Researcher: The target is a bacterial D-aminoacyl-tRNA deacylase: MRVIIQRVKKAECLIEGGVVGFINKGMVVFLGVRKGDKLADVEYLAEKIVNLRIFSDEKEKMNFSLLQVKGEVLVIPQFTLYGDCKKGLRPNFVEAAPIKVAQQYYLKFIELIRKRVNIVENGQFGAKMRVVIDNDGPVTLIVNSR

The starting design is a 67-residue minibinder: GVRYDVRVLVAGREYTFTAEVPLSDEDSANRLELTAAALLLKADAVLRDPPGKTVIIIIDIEYKPDN

In silico complex, binder last:
């Protein structure tokens, strides 16, 4: 399982021109589910991302976690995150999970984050979405569960 | 499939990326297409400029029937 994290000053998700999710300071999380992913992968990423020290302290050093700054989370479903460019010049997405499994783990991931974070917003699986990101830094991270 | 249109705006420059990935219950990921995630990784490599630059990222995601 993989996430792509964008540290943000603010972000929003729009469907048909209407805002369905909005956050201030925090992170946008693009969640990609792989074939063979398990509940333990979901739990690992949910715990790890809220504890990553990517937020600046008073000296502008990345010493604070999302939880410490009381940051907000916007979760975007992204089941096709797995591209294998390491074996060649072209990506291989054969490891992507079926939509149904990806949706189950997407909902579970949100549930787990909501136990730790006060404001958790989400996109809608299968909808036409626009995600607008004011990247803070910029800071972009990839975190893998395996 | 799924279509991604990504626009990254940095210091008065715009970078645009488009990817379309076929989607099925089986092997939907066996296609060689850049995802929004892969485009964001390329944008990150371009955005390793000094702190303080404004970075706006707009990602349009659309699910379409496979043809």
């Amino acid at each position: 399982m993989r996430v792509i994290i964008q540290r943000v000053k603010k972000a929003e998700c729009l469907i048909e021109g209407g805002v369905v999710g909005f956050i201030n300071k925090g992170m946008v999380v693009f969640l990609g589910v792989r074939k063979g992913d398990k509940l333990a992968d979901v739990e690992y990423l949910a715990e790890k991302i809220v504890n990553l020290r990517i937020f600046s302290d008073e000296k502008e050093k990345m010493n604070f976690s999302l939880l410490q700054v009381k940051g907000e989370v916007l979760v975007i479903p992204q089941f096709t995150l797995y591209g294998d460019c390491k074996k060649g010049l072209r990506p291989n997405f054969v490891e992507a999970a079926p939509i149904k499994v990806a949706q189950q783990y997407y909902l579970k991931f949100i549930e787990l984050i909501r136990k730790r974070v006060n404001i958790v917003e989400n996109g809608q699986f299968g909808a036409k979405m626009r995600v607008v990101i004011d990247n803070d830094g910029p800071v972009t991270l990839i975190v893998n569960s395996r | 499939g799924v279509r991604y249109d990504v626009r990254v705006l940095v210091a008065g420059r715009e970078y645009t990326f488009t990817a379309e990935v076929p989607l099925s219950d089986e092997d939907s990921a066996n296609r060689l297409e850049l995802t929004a995630a892969a485009l964001l990784l390329k944008a990150d490599a371009v955005l390793r400029d000094p702190p303080g630059k404004t970075v706006i990222i707009i990602i349009d995601i659309e699910y379409k029937p496979d043809n």

Where does it sit?

Modeller: Its third strand pairs with the target strand running from M129 to N135. Alongside, its helix covers a largely nonpolar sheet surface formed by target I4, F30, T140 and I142, while target loops around F79 and P138 border the site. Every structure, gain, loss and tie described here is a computed estimate rather than a measurement.

Researcher: Call the best design so far the parent. Binder A29, in the helix, has no steady target contact. Does A29V undermine the parent's predicted binding?

Modeller: No, it keeps pace. Valine reaches target T80 and L81, but touching that loop appears to add little. The parent keeps A29.

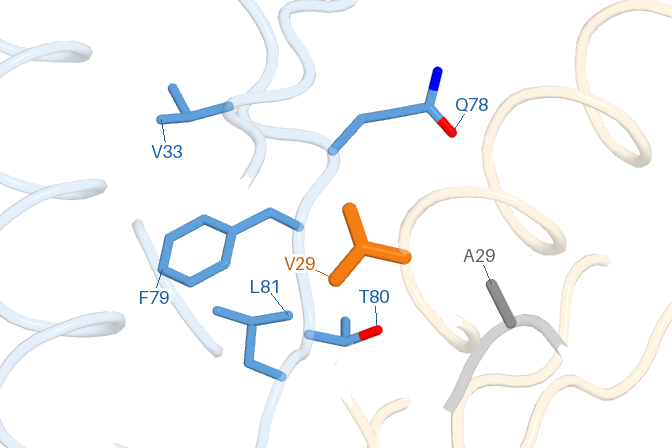
A29V with the old binder laid onto the new pose: old side chain gray, new one orange, and target residues, including T80 and L81, blue. Here and below, any dashes link polar atoms that lie close in one sampled model; the discussion ignores those that don't recur across predictions.

Researcher: Binder V55, in the third strand, rests against target N135 and shares a backbone hydrogen bond with it. Does V55H make the modelled binder stickier?

Modeller: No, it is predicted to be far less sticky, with no reliable pose. Replacing a strand-favoring valine with a larger, polar ring may disturb the pairing.

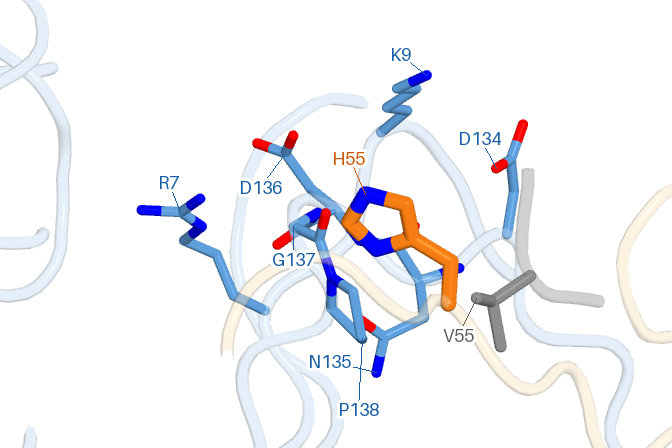
V55H laid onto the parent's pose, near target D134, N135 and D136.

Researcher: Binder L40 lies against target F30. Tell me whether the L40A mutant gains or loses predicted affinity.

Modeller: It loses a great deal, and its placement becomes uncertain. Alanine probably leaves a hollow between the helix and that aromatic ring, so L40 stays.

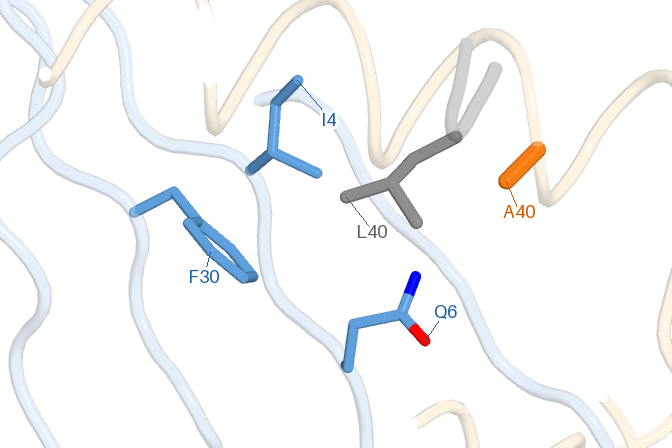
L40A laid onto the parent's pose, with target I4, Q6 and F30.

Researcher: On the pairing strand, binder D60 touches target R130 and forms a salt bridge with it. Can D60H out-bind the parent in the predictions?

Modeller: No, it falls short. Histidine would give up the charge pairing, but without a dependable pose the cause remains unclear.

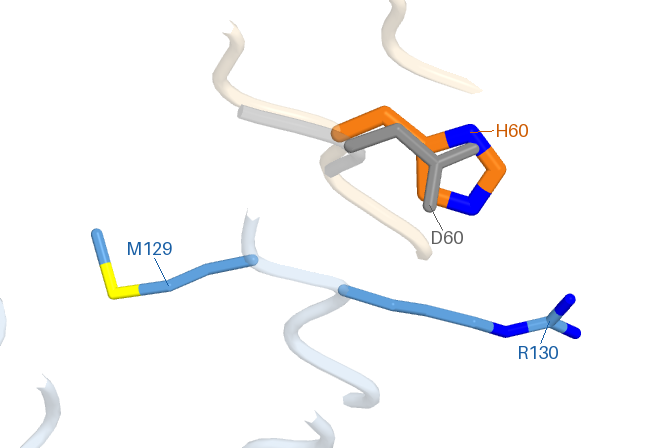
D60H with target M129 and R130.

Researcher: Binder A36, in the helix, only grazes target Q78. Is predicted binding lost with A36L?

Modeller: No, there is a large gain, and this mutant becomes the parent. Leucine reaches target I4 and F30, probably filling nonpolar space that alanine leaves open. The pose also shifts: binder N30 hydrogen-bonds to target R2, while binder L32 and L40 meet target Q78 and Q6, respectively.

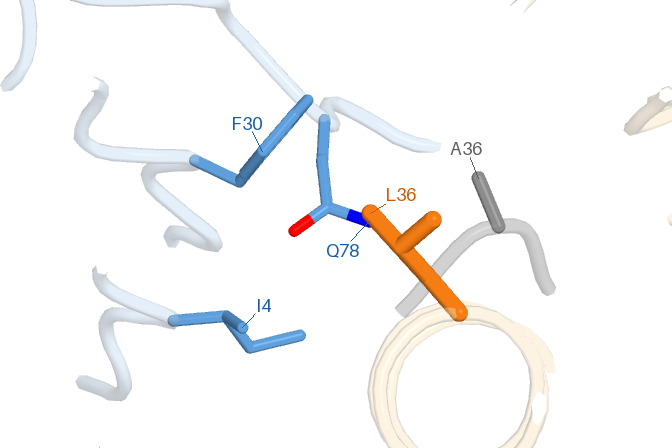
A36L with target I4, F30 and Q78.

Researcher: Further along the helix, binder L47 leans on target P138. Does L47A undermine what the parent does well?

Modeller: No, it is predicted to build on it, and A47 is carried forward. Alanine has no steady contact itself. Binder V2, L32 and Y63 now meet target F79, while binder L23 leaves target T80 and binder L32 leaves target Q78. The benefit may come from this resettling.

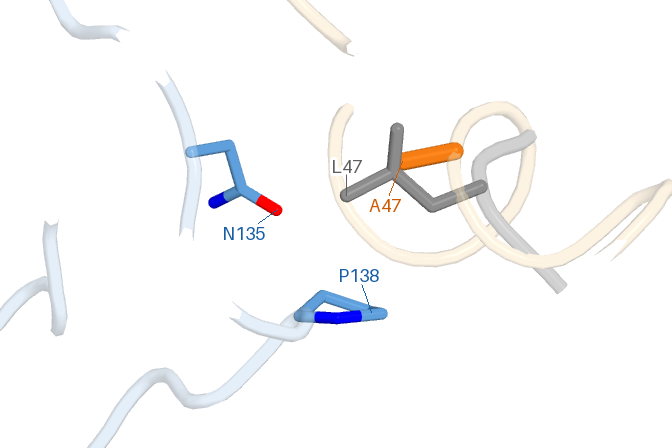
L47A with target N135 and P138.

Researcher: Binder L32, also in the helix, now touches target F79. Does L32A make the modelled binder stickier?

Modeller: Yes, it is predicted to be stickier and becomes the parent. Alanine makes no lasting contact, but binder I59 moves from target F30 to V131 and I133, and binder I61 takes up F30. Binder V2 loses target F79, and binder Y4 loses its hydrogen bond to target Q78. Less bulk by the loop may let the strand seat better.

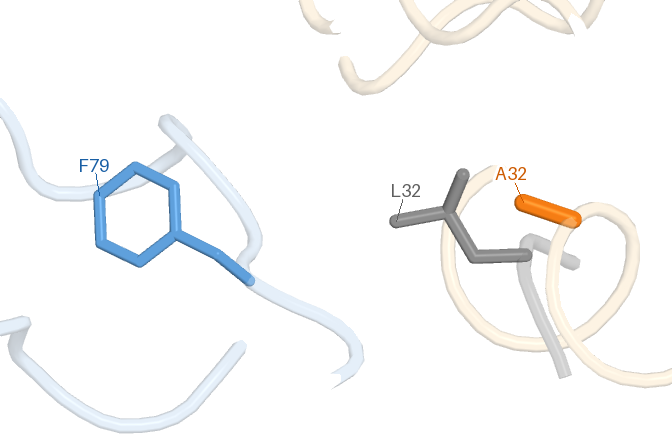
L32A with target F79.

Researcher: Binder I57 pairs through its backbone with target I133 and rests against N135. Tell me whether I57Y gains or loses computed affinity.

Modeller: It loses heavily, and no trustworthy pose emerges. A broad, rigid ring may not fit beside the paired strands. The parent keeps I57.

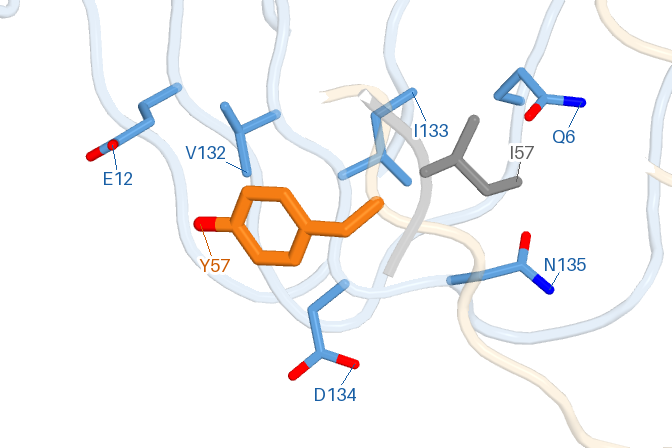
I57Y laid onto the parent's pose, near target Q6, I133 and N135.

Researcher: Binder P50 sits in a loop without a steady target contact. Is P50Y expected to out-bind the parent?

Modeller: Yes, it is, and Y50 is carried forward. Tyrosine makes no lasting contact either, although binder A47 now meets target P138. Replacing proline may relax the loop, but the contacts do not establish the reason.

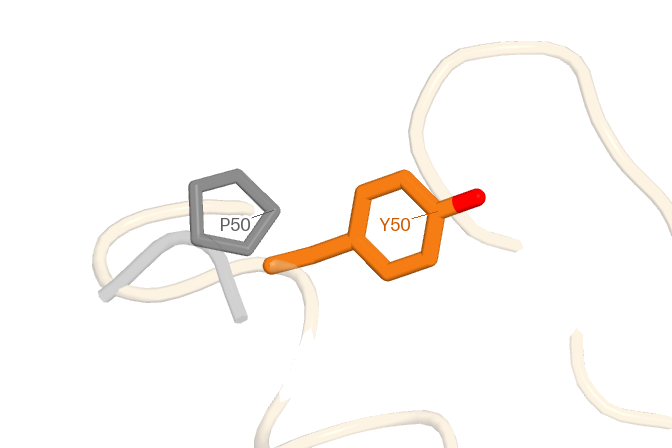
P50Y, with no target residue close enough to be drawn.

Researcher: Binder D60 still has its salt bridge to target R130. Is predicted binding lost with D60L?

Modeller: No, it is preserved, and a tie leaves the parent unchanged. Leucine lies against target K128 and R130, perhaps using their hydrocarbon stems. The salt bridge is therefore dispensable in this parent, and lost charge alone may not explain the earlier histidine result.

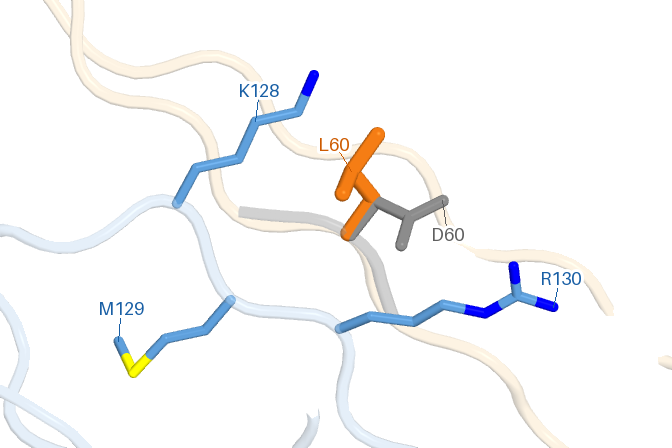
D60L with target K128, M129 and R130.

Researcher: Binder P65, in the tail, has no regular partner on the target. Does P65I undermine the parent's modelled binding?

Modeller: No, it keeps pace. Isoleucine touches target K86, but this peripheral contact seems to be worth little.

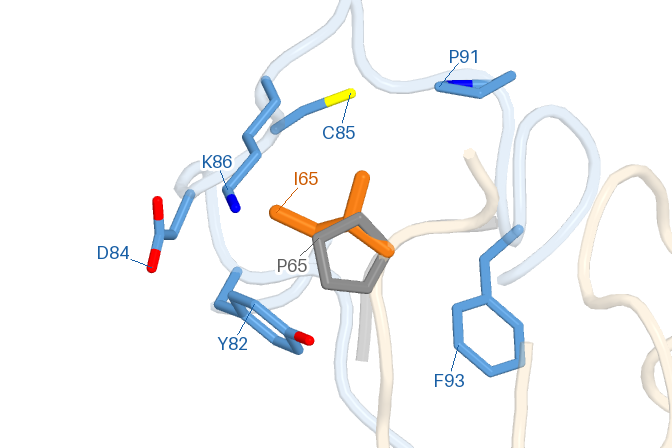
P65I near target Y82, K86 and F93.

Researcher: Binder A47 now rests on target P138. Does restoring leucine with A47L make the binder stickier in the predictions?

Modeller: No, about equally sticky, so A47 stays. Leucine covers target G137 and P138, and binder D44 gains a hydrogen bond to the backbone of target T140. Alanine's earlier advantage apparently depends on the rest of the binder, which has since changed at positions 32 and 50.

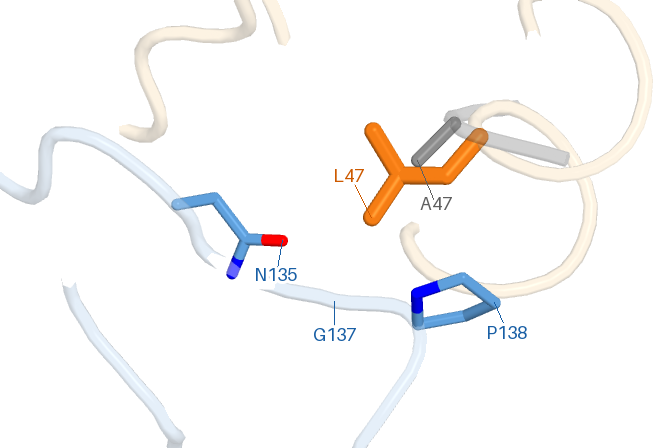
A47L with target N135, G137 and P138.

Researcher: Binder I58 lies across target R130 and V132. Tell me whether I58Y gains or loses predicted affinity.

Modeller: Neither; it is essentially unchanged, and tyrosine touches the same residues. Neighboring side chains point to opposite faces of a strand, which may explain why a ring is tolerated at binder position 58 but not at 57.

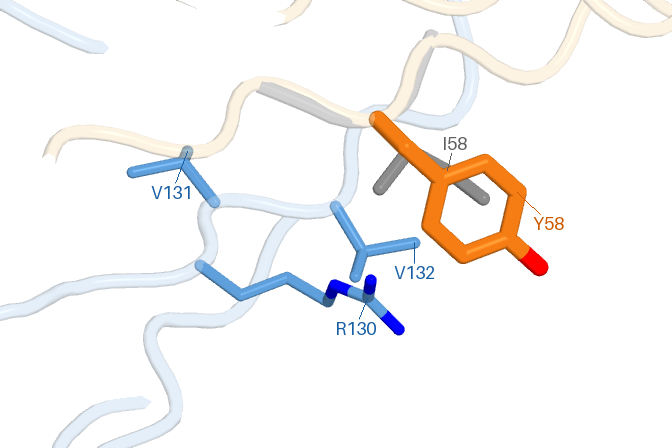
I58Y with target R130, V131 and V132.

Researcher: Binder D66, in the tail, makes no steady target contact. Can the D66P mutant out-bind the parent?

Modeller: No, the prediction is a tie. Proline also lacks a lasting contact. Binder E26 gains target K35, but hydrogen bonds from binder N30 to target R34 and binder E33 to target T80 disappear, as does binder I61's contact with target F30. The contacts do not explain why this balances out.

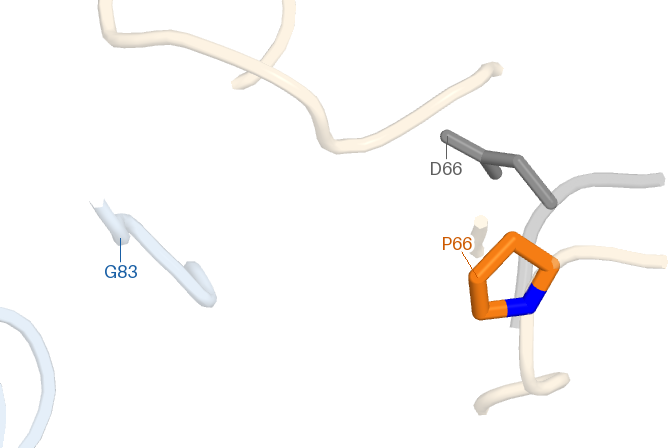
D66P with target G83.

Researcher: Return to binder D60 and its charge pairing with target R130. Is computed binding lost with D60E?

Modeller: No, it is preserved. Glutamate keeps both the packing and the salt bridge. The flexible arginine can probably accommodate either length of acid.

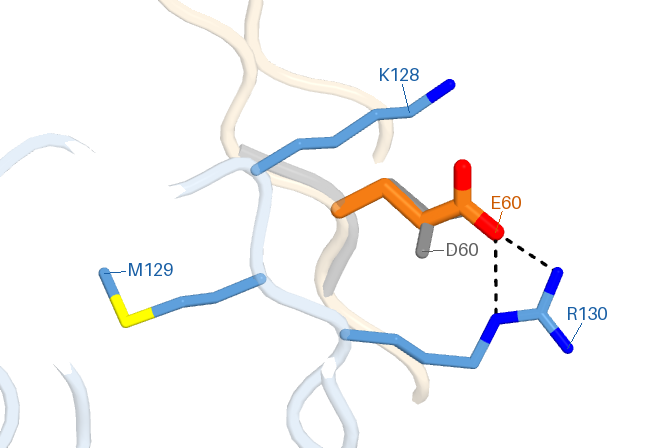
D60E with target K128, M129 and R130.

Researcher: Binder I57 still pairs with target I133 and touches N135. Does I57R undermine what the parent does well?

Modeller: No, it is predicted to keep pace. Arginine retains the backbone pairing and hydrogen-bonds to target Q6 and N135. Unlike tyrosine's ring, its flexible chain may be able to bend toward polar partners, suggesting that shape matters more than size here.

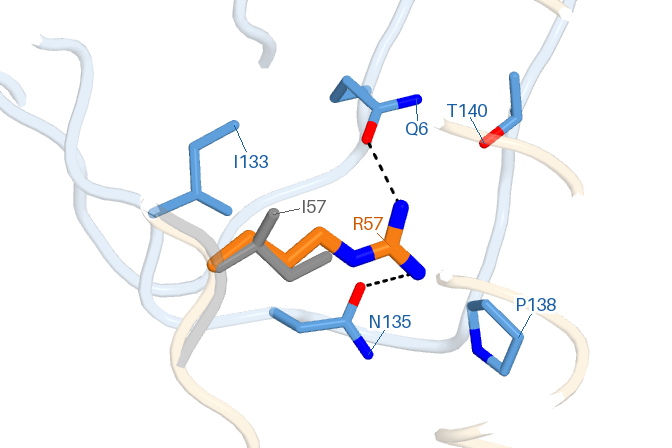
I57R near target Q6, I133 and N135.

Researcher: Binder R48, late in the helix, sits against target P138. Does R48L make the modelled binder stickier?

Modeller: No, it is expected to be about equally sticky. Leucine also meets P138, so the contact probably needs only a hydrocarbon surface, which both side chains offer.

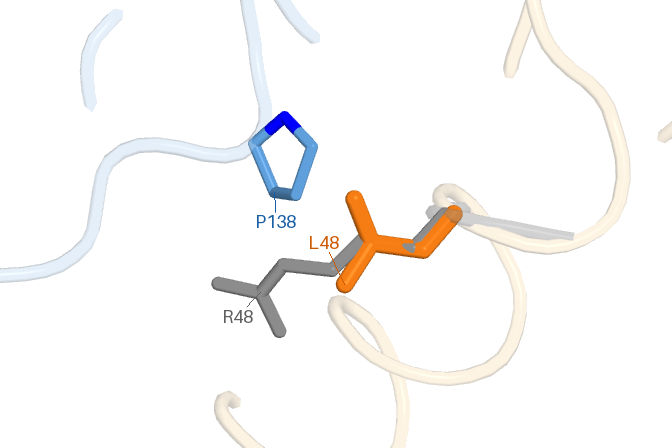
R48L with target P138.

Researcher: In the current parent, binder A29 touches target T80. Tell me whether A29V gains or loses predicted affinity in this setting.

Modeller: Neither; it is again about level. Valine just brushes target F79 and L81, and binder E33 loses its hydrogen bond to target T80. The extra bulk seems to offer little in either parent.

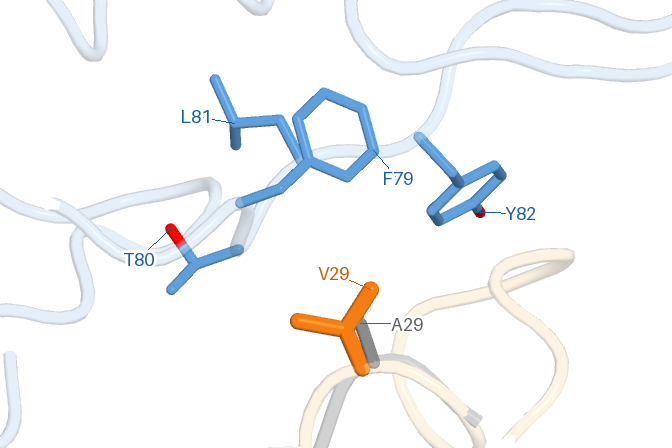
A29V with target F79, T80, L81 and Y82.

Researcher: Binder I59 contacts target F30 and V131 and pairs with the V131 backbone. Can I59V out-bind the parent in the predictions?

Modeller: No, it ties. Valine gives up the packing against V131 but keeps F30 and the backbone hydrogen bond. A smaller branched side chain apparently suffices.

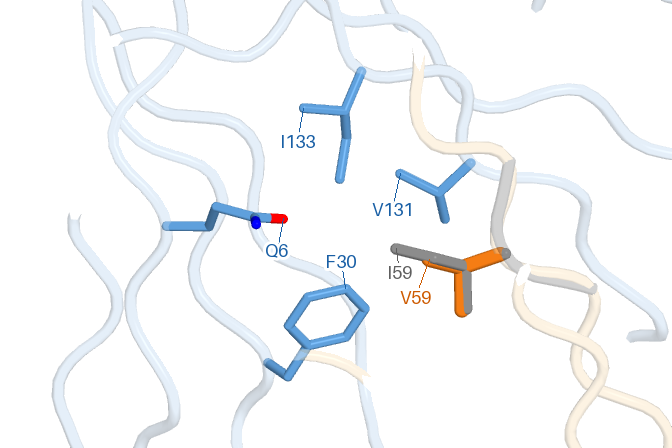
I59V with target Q6, F30, V131 and I133.

Researcher: Which design comes out best overall?

Modeller: The one carrying the mutations L32A, A36L, L47A and P50Y. It is predicted to bind far better than the start, with a confidently modelled interface. Its sequence is: GVRYDVRVLVAGREYTFTAEVPLSDEDSANRAELTLAALLLKADAVARDYPGKTVIIIIDIEYKPDN

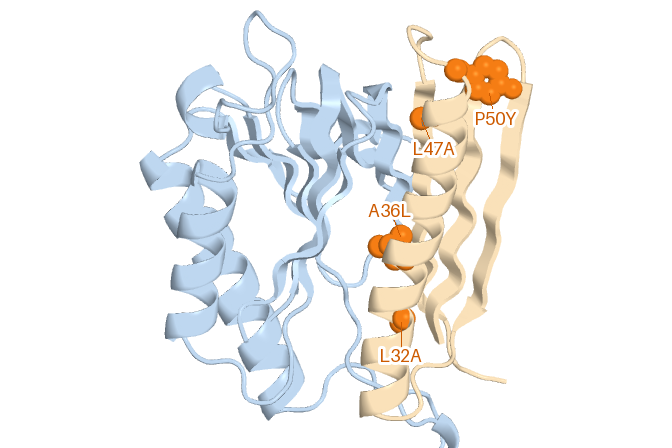
The whole final complex, with the target pale blue, the binder pale orange and side chains that differ from the start as orange spheres.

Researcher: What does this target want from a binder?

Modeller: The predictions favor a strand that pairs with target M129 to N135 through binder positions 55, 57, 59 and 61, beside a helix whose leucines at 36 and 40 cover target I4 and F30. Valine suits binder position 55, isoleucine or arginine suits 57, and isoleucine or valine suits 59. Around that core, binder E33 forms salt bridges with target R2 and R34, and binder E62 with target K128, though no mutant changes either acid.

They also favor alanine at binder position 32 and tyrosine over proline at 50, both probably acting indirectly, while the preference at 47 depends on context. Position 58 accepts a ring, position 60 takes either acid or leucine, and the mutations at 29, 48, 65 and 66 bring little. The changes to avoid are histidine at 55, tyrosine at 57, shrinking 40 to alanine and, less severely, histidine at 60.